Reshaping a minibinder against a DUF6959 family protein

The surface this binder covers is mostly helical and strongly acidic, with glutamates and aspartates surrounding a few exposed nonpolar side chains. It belongs to a DUF6959 family protein from Actinomycetes, and the 66-residue minibinder meets it with its third and fourth helices.

Target sequence: MTVDKSIEPAEVLAVDGNFAVVQLPGRNFPAAAIQGDSLSVLRDTIKELSECIAEGDLDEAKYPLAEIESVISAMMSTYEDASRVRGFKLPYAT

Starting binder: SAAIVRRLHSDPEYRQELIDRLSLVELRIFLRRQLAEIGDSKTPHYKATRRLAYGILAEYRAQKAQ

Computed backbone of the complex, before any changes:
């Protein structure tokens, strides 16, 4: 994989903790950005959900599932608010 | 550390202190690091600590929903 080493600016449209909404050059819609440490936590939470399901322990699975849902809902809310404020249409049905 | 994990289990005031001081993001990262230090996710100790951690996060959300 070859990485382009040129520096291109992105516009930060919103920040909510470790999550941001950014407009990357050449794109029609904003992108989601998440800090690496929070991304790692999300990955580990999904892994725990997978382990609970593999063990057949749905009572334990509900906690990592609720946490994943909370994170995604917060990110989506920030994304949609930023898009509305800046005049972007959403690239998906609501 | 092992001492922090023991305190999480044994000290409800410490758990409340974390809820009071940390943002949700900081609390998630902190608890995940404590789980990582335990290591083996198949042990009863890891599983008990995982349940406690998610309970702390649920309590955080319940208190902050007001």
């Amino acid at each position: 994989m070859t990485v382009d080493k040129s520096i291109e600016p992105a516009e930060v449209l919103a920040v909510d903790g470790n999550f941001a909404v950014v407009q990357l050059p050449g794109r029609n819609f904003p992108a989601a950005a998440i800090q690496g440490d929070s991304l790692s936590v999300l990955r580990d939470t999904i892994k725990e959900l997978s382990e609970c399901i593999a063990e057949g322990d749905l009572d334990e699975a509900k906690y990592p599932l609720a946490e994943i849902e909370s994170v995604i809902s917060a990110m989506m809310s920030t994304y949609e608010d930023a898009s509305r404020v800046r005049g972007f249409k959403l690239p998906y049905a609501t | 550390s092992a001492a922090i994990v023991r305190r999480l289990h044994s000290d409800p005031e410490y758990r409340q202190e974390l809820i009071d001081r940390l943002s949700l993001v900081e609390l998630r990262i902190f608890l995940r690091r404590q789980l990582a230090e335990i290591g083996d996710s198949k042990t009863p100790h890891y599983k008990a600590t995982r349940r406690l951690a998610y309970g702390i996060l649920a309590e955080y959300r319940a208190q902050k929903a007001q």

All structures here are predicted, and every statement about binding is computed from their interfaces rather than measured. Each step mutates the best design so far, called the reference, which at first is the starting binder.

We begin with glutamate in place of Arg6, a residue on binder helix 1 with no lasting target contact. For this variant, the predicted strength of binding stays about the same. Glu6 also stays clear of the target, which probably explains why reversing the charge matters so little. The reference stands.

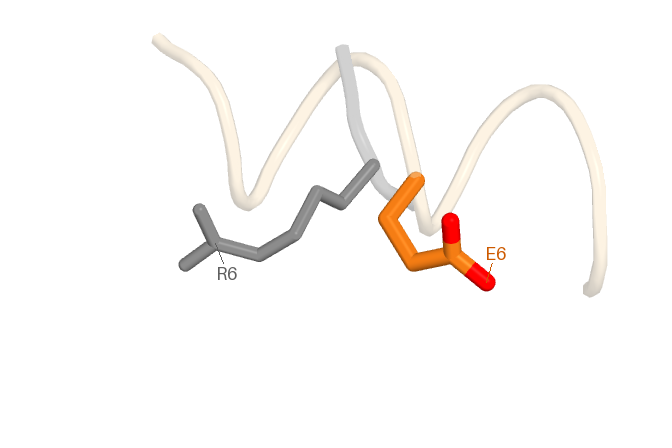
Glutamate (orange) in place of binder Arg6 (gray), with no target residue near enough to be drawn in blue. Dashes in these pictures mark polar contacts in a single prediction; the discussion ignores those that don't recur across predictions.

Next, on binder helix 4, come asparagine in place of Arg51 and lysine in place of Tyr54. The arginine forms a salt bridge with target Glu60, while the tyrosine hydrogen-bonds to target Glu48 and lies across Tyr63, Pro64 and Glu67. The computed change in binding is a large decrease. The variant cannot be placed reliably; losing either the bridge or the ring could be responsible, and neither mutation is kept.

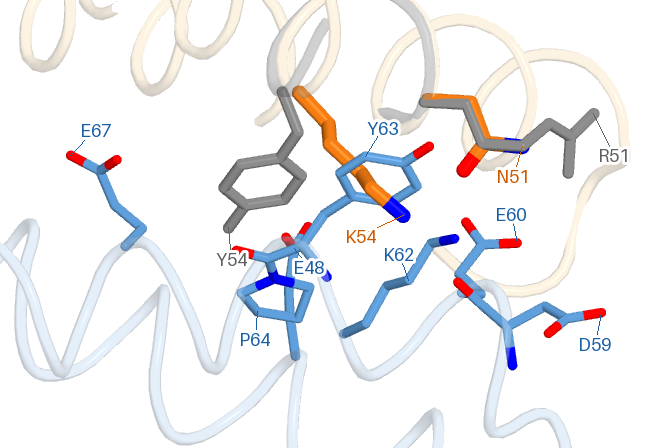
Lysine in place of Tyr54 and asparagine in place of Arg51, laid onto the earlier pose beside target Glu48, Glu60, Tyr63, Pro64 and Glu67.

The third step puts valine in place of Arg50, which pairs with target Glu48 and Glu60, and tyrosine in place of Arg61, which pairs with target Glu67. This leaves a weaker binder in the prediction, and the pair is dropped. No dependable binding mode emerges. Removing positive charge opposite an acidic surface is a plausible cause, though the two effects cannot be separated.

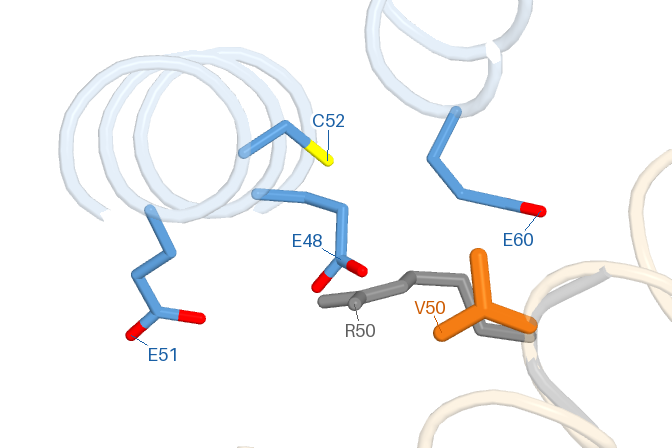
Valine in place of Arg50, near target Glu48, Glu51, Cys52 and Glu60.

Now the binder takes valine in place of Ile38, which has no steady partner, and glutamate in place of Tyr54, the ring spanning target Glu48 to Glu67. Owing to these mutations, the modelled complex weakens, and the reference stays. The new contacts are uncertain. I suspect the carboxylate introduced among target glutamates, but the valine may contribute.

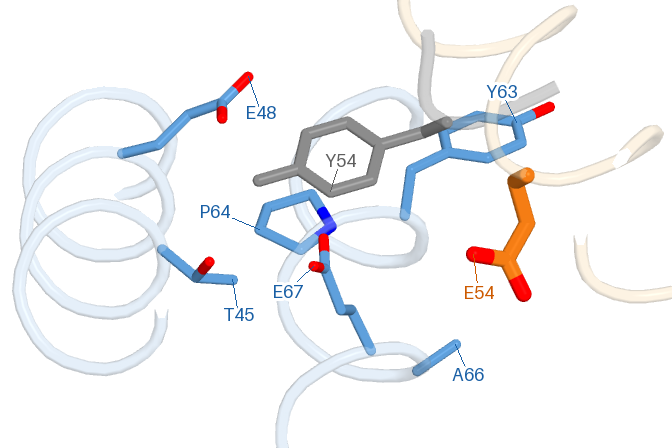
Glutamate in place of Tyr54, near target Glu48, Tyr63, Pro64 and Glu67.

Alanine in place of Arg50 removes the side chain that bridges target Glu48 and Glu60. Against the target, this variant shows essentially no change in predicted affinity, and it is not adopted. Ala50 only grazes target Glu48, while binder Tyr46 now rests against that glutamate, perhaps making up for the lost bridges.

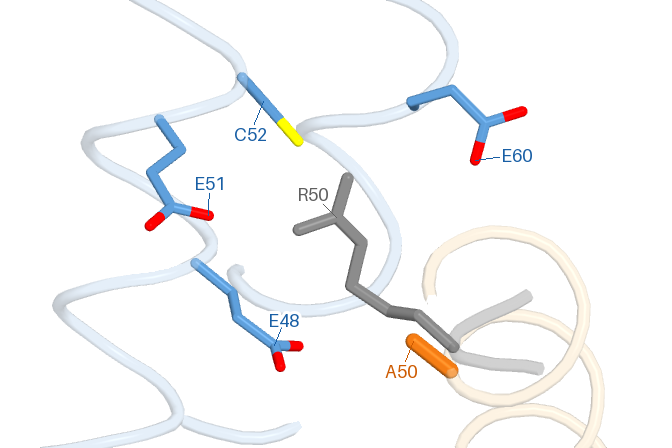
Alanine in place of Arg50, near target Glu48, Glu51, Cys52 and Glu60.

The next step combines asparagine in place of Arg32 with lysine in place of Ser41. Arg32, on helix 3, lies against target Val41 and Asp44 and pairs with Glu48; Ser41, in a binder loop, brushes target Glu51. Predicted binding holds at about its former strength, so the reference is unchanged. Asn32 hardly reaches target Asp44, but Lys41 bridges to target Glu51 and binder Arg28 gains contacts with target Val41 and Thr45. Gains and losses may cancel.

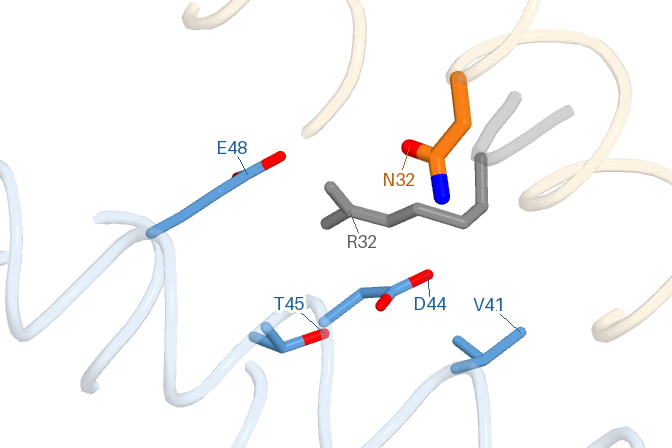
Asparagine in place of Arg32, near target Val41, Asp44, Thr45 and Glu48.

Glutamate in place of the noncontacting Arg6 then returns, together with glutamine in place of Arg28, a helix 3 residue that leans on target Glu67 and forms a salt bridge with it. The computed change in binding is a large increase, and the double mutant becomes the reference.

Gln28 hydrogen-bonds to target Glu67 and rests on Val41. Binder Val25 moves from target Asn18 to Asp37, Tyr54 closes against target Glu48, and Arg61 reaches target Ser70, while Ile29 leaves target Asp37 and Tyr46 loses its hydrogen bond to target Glu48. Since Glu6 made little difference alone and still has no partner, glutamine probably deserves the credit. A shorter, neutral amide may let the helices seat better while keeping a polar link.

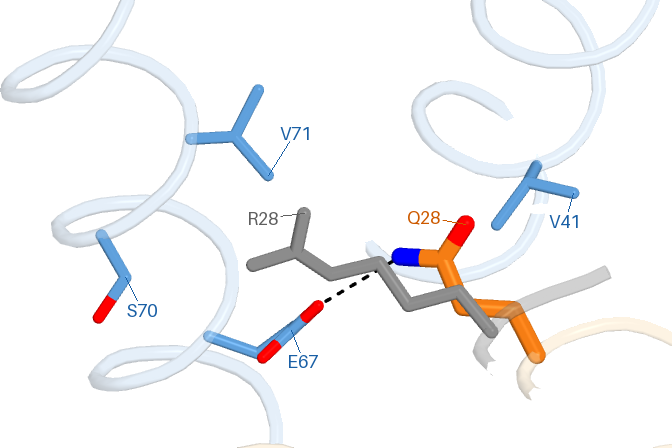
Glutamine in place of Arg28, near target Val41, Glu67, Ser70 and Val71.

On this reference come alanine in place of Gln28, the partner of target Val41 and Glu67, and isoleucine in place of binder Ser41, now just touching target Glu55. The result is expected to be a much weaker binder and is set aside. Ala28 still meets target Val41 but cannot make the hydrogen bond, and Ile41 finds no partner. Despite new packing by binder Tyr54 and Leu57, the missing bond or a hydrophobic residue in the loop may be costly.

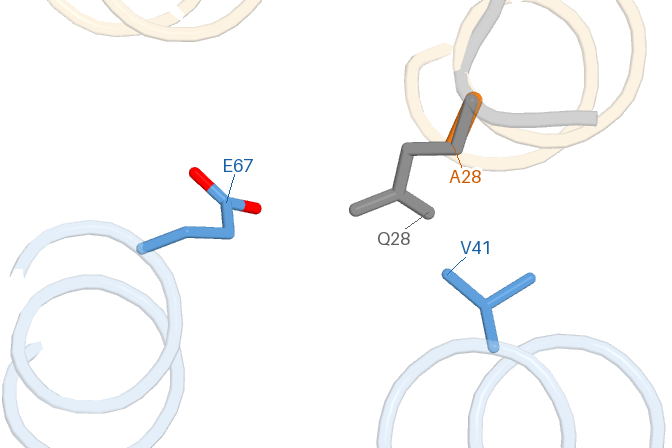
Alanine in place of Gln28, near target Val41 and Glu67.

Next are lysine in place of Arg50, which bridges target Glu48 and Glu60, and phenylalanine in place of Tyr54, whose hydroxyl bonds to target Glu48. With both, the modelled complex weakens greatly, and neither is kept. Lys50 preserves the bridges and Phe54 still covers target Tyr63, Pro64 and Glu67, but target Glu48 loses its contacts with the ring position and its bridge to binder Arg32. That suggests the hydroxyl helps organize this network, although lysine may share the blame.

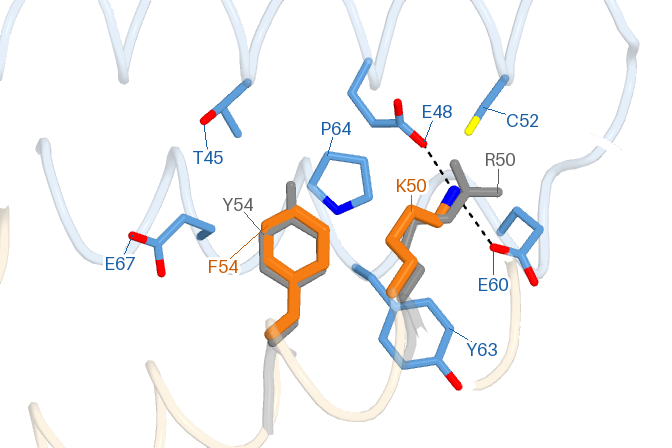
Phenylalanine in place of Tyr54 and lysine in place of Arg50, near target Glu48, Glu60, Tyr63, Pro64 and Glu67.

Valine in place of Arg50 now comes alone, removing the same bridges to target Glu48 and Glu60. The variant shows a large loss in predicted affinity and is discarded. It has no trustworthy pose to inspect. Alanine was tolerated here in the starting binder, so lost charge is an incomplete explanation: branched valine may suit the helix poorly, or this reference may depend more on the arginine.

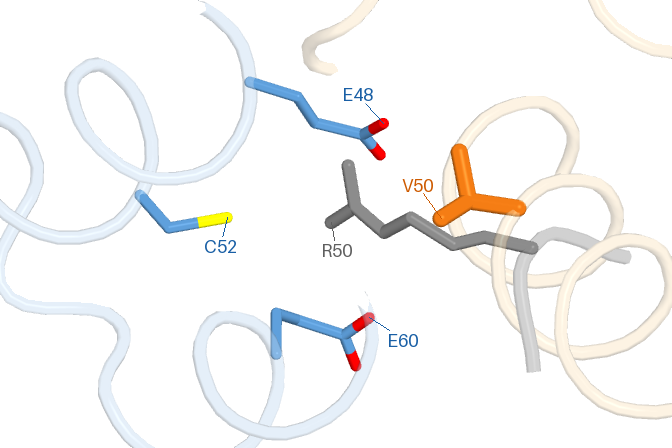
Valine in place of Arg50, near target Glu48, Cys52 and Glu60.

Lysine in place of Arg32 alters a side chain that now lies on target Asp44, hydrogen-bonds to Thr45 and pairs with Glu48. The computed strength of binding persists, roughly unchanged. Lysine reproduces these contacts, and binder Ile29 gains one with target Val41, so either long cation seems to serve. The reference retains arginine.

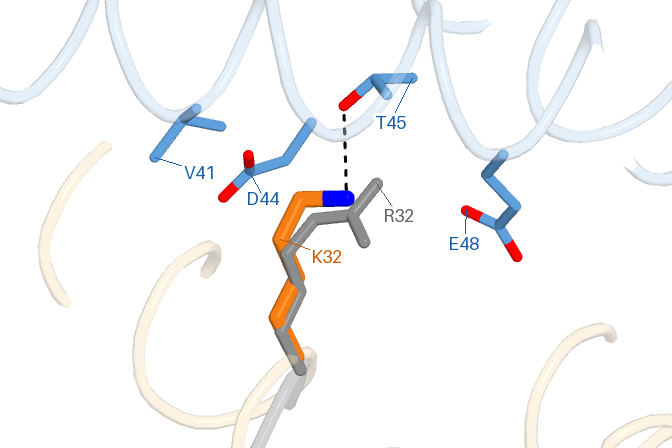
Lysine in place of Arg32, near target Val41, Asp44, Thr45 and Glu48.

The following step puts histidine in place of Arg51, which pairs with target Glu60 and touches Tyr63. The predicted change in binding is an increase, and this variant becomes the reference. His51 hydrogen-bonds to target Glu60 and fits against both it and Tyr63. Binder Arg50 shifts its packing from target Glu60 to Tyr63, Ile29 meets target Val41, and Arg32 trades its hydrogen bond to target Thr45 for one to the Asp44 backbone. A compact polar ring may simply fit this spot more closely.

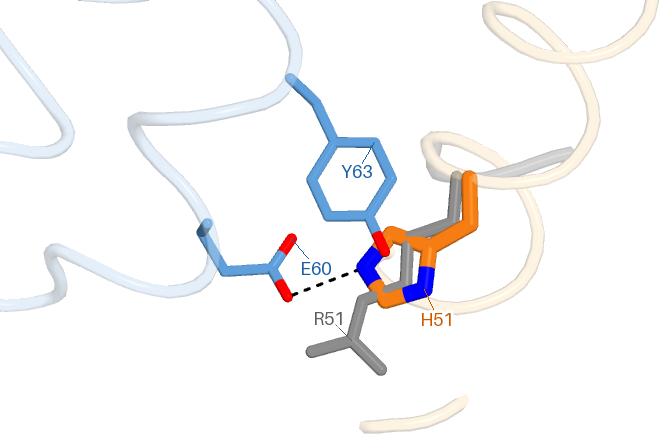
Histidine in place of Arg51, near target Glu60 and Tyr63.

Then come tyrosine in place of His51, against target Glu60 and Tyr63, and histidine in place of Leu57, which skims target Glu67. They leave a far weaker binder in the model and are not carried forward. Tyr51 keeps target Tyr63 but loses Glu60, and His57 has no steady contact. The binder shifts, taking Val25 off target Asp37 and Ser38. The larger ring may fit badly, though it is not tested alone.

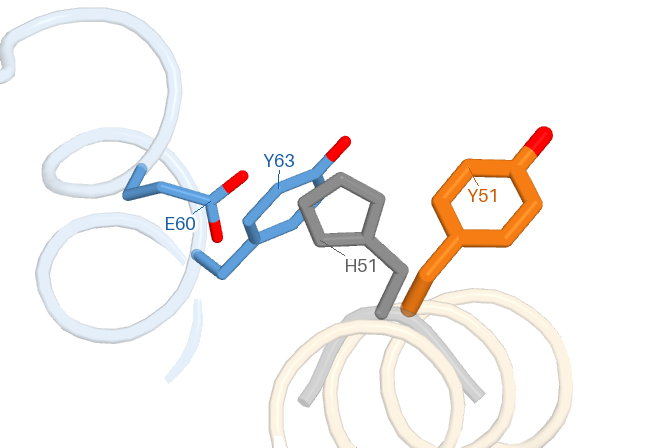
Tyrosine in place of His51, near target Glu60 and Tyr63.

Leucine in place of Tyr54 exchanges the ring that contacts target Glu48, Tyr63, Pro64 and Glu67 for an aliphatic group. Owing to this single mutation, the predicted complex weakens sharply, so tyrosine stays. The variant finds no convincing placement. Hydrophobicity alone appears insufficient, since leucine offers neither a flat face nor a hydroxyl.

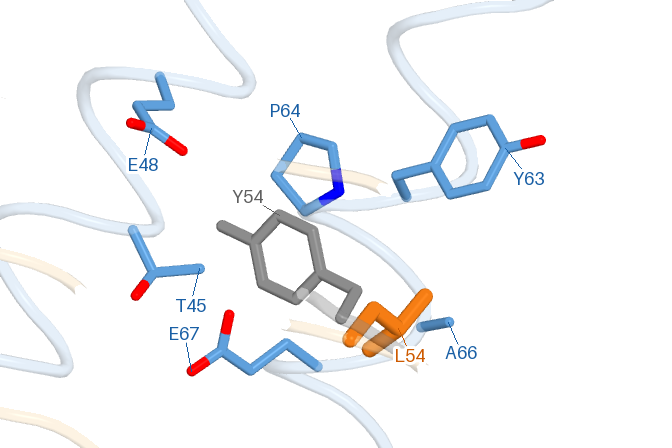
Leucine in place of Tyr54, near target Glu48, Tyr63, Pro64 and Glu67.

Another step pairs isoleucine in place of Gln28, which contacts target Val41 and Glu67, with glutamate in place of Arg50, which bridges target Glu48 and Glu60 and touches Tyr63. This variant suffers a large loss in computed affinity and is dropped. Ile28 touches target Glu67 without a hydrogen bond, Glu50 sits near the like charges of target Glu48 and Glu60, and the binder slides, bringing Val25 onto target Phe19 and Val71. Repulsion is a likely contributor, alongside the lost amide.

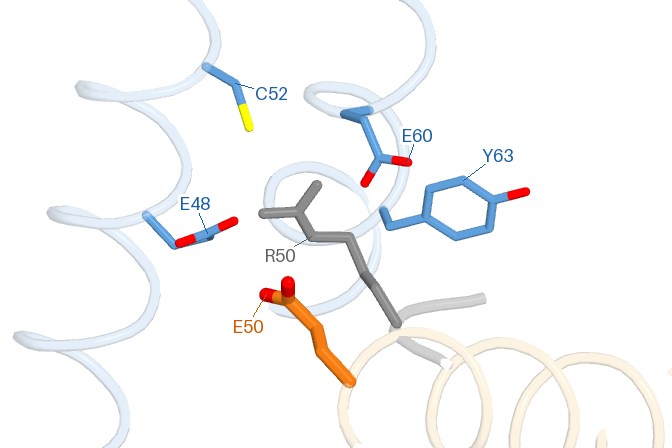
Glutamate in place of Arg50, near target Glu48, Cys52, Glu60 and Tyr63.

Asparagine in place of Gln28 shortens the side chain on target Val41 and Glu67, while glutamine in place of Tyr54 removes the ring spanning target Glu48 to Glu67. Predicted binding strength shrinks greatly, and the reference stands. Asn28 keeps the former contacts, whereas Gln54 retains only target Tyr63, which points to the missing tyrosine without proving it responsible.

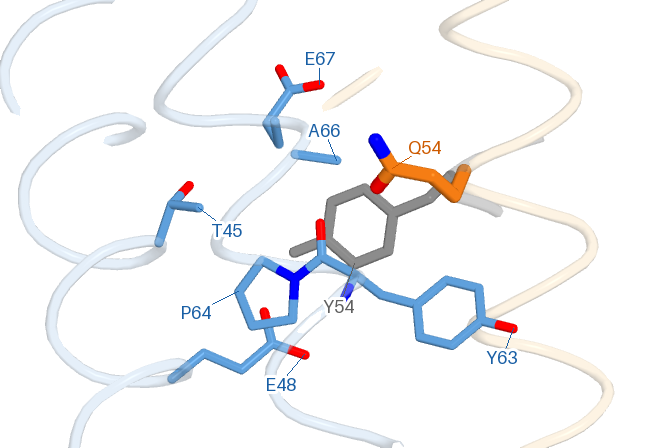
Glutamine in place of Tyr54, near target Glu48, Tyr63, Pro64 and Glu67.

The binder next takes methionine in place of Arg32, which holds target Asp44 and Glu48, and leucine in place of Lys47, which pairs with target Asp57 and rests on Glu60. The computed change in binding is a steep decrease, and both are rejected. No reliable pose is available. Neither new side chain can form a salt bridge, a plausible cause, but Arg32 was replaceable earlier by asparagine alongside Lys41, so neither position can be singled out.

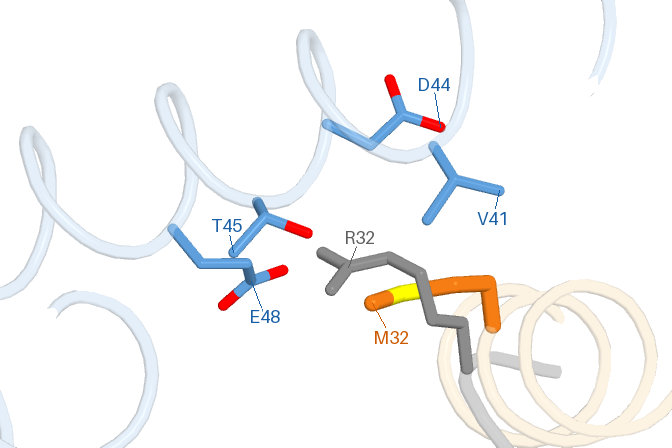
Methionine in place of Arg32, near target Val41, Asp44, Thr45 and Glu48.

The best design overall carries Glu6, Gln28 and His51. It is predicted to bind far better than the starting binder, and its interface is modelled with confidence.

Final binder: SAAIVERLHSDPEYRQELIDRLSLVELQIFLRRQLAEIGDSKTPHYKATRHLAYGILAEYRAQKAQ

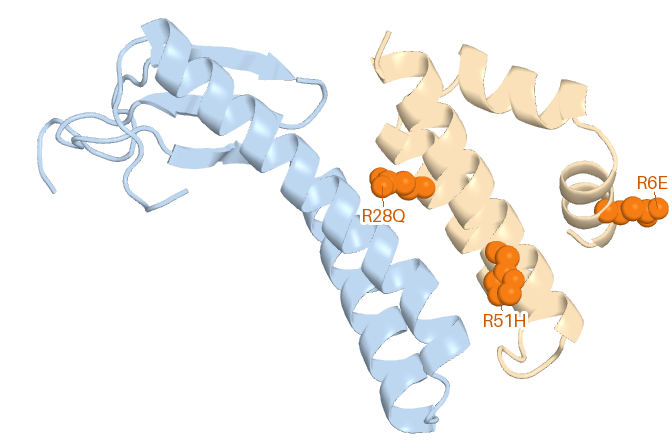
The final complex, with the target pale blue, the binder pale orange and the side chains that differ from the start as orange spheres.

The predictions favor a binder that combines close packing with hydrogen-bond donors and selected positive charges. On helix 4 they favor Tyr54, with its ring across target Tyr63, Pro64 and Glu67 and its hydroxyl on Glu48; every variant replacing it fares worse, though only leucine is tested alone. They prefer smaller polar side chains to arginine at binder positions 28 and 51: glutamine between target Val41 and Glu67, and histidine against target Glu60 and Tyr63.

Around these, binder Arg32, Lys47, Arg50 and Arg61 meet the target's carboxylates, with lysine about as good at position 32, while binder Val25 and Ile29 supply nonpolar contact near target Asp37, Ser38 and Val41. The models argue against leucine at binder position 54 and valine at 50 and, less directly, against acidic residues at either site or stripping several positive charges from the interface at once. Acidic as this target is, they can favor a well-seated hydrogen bond over another salt bridge.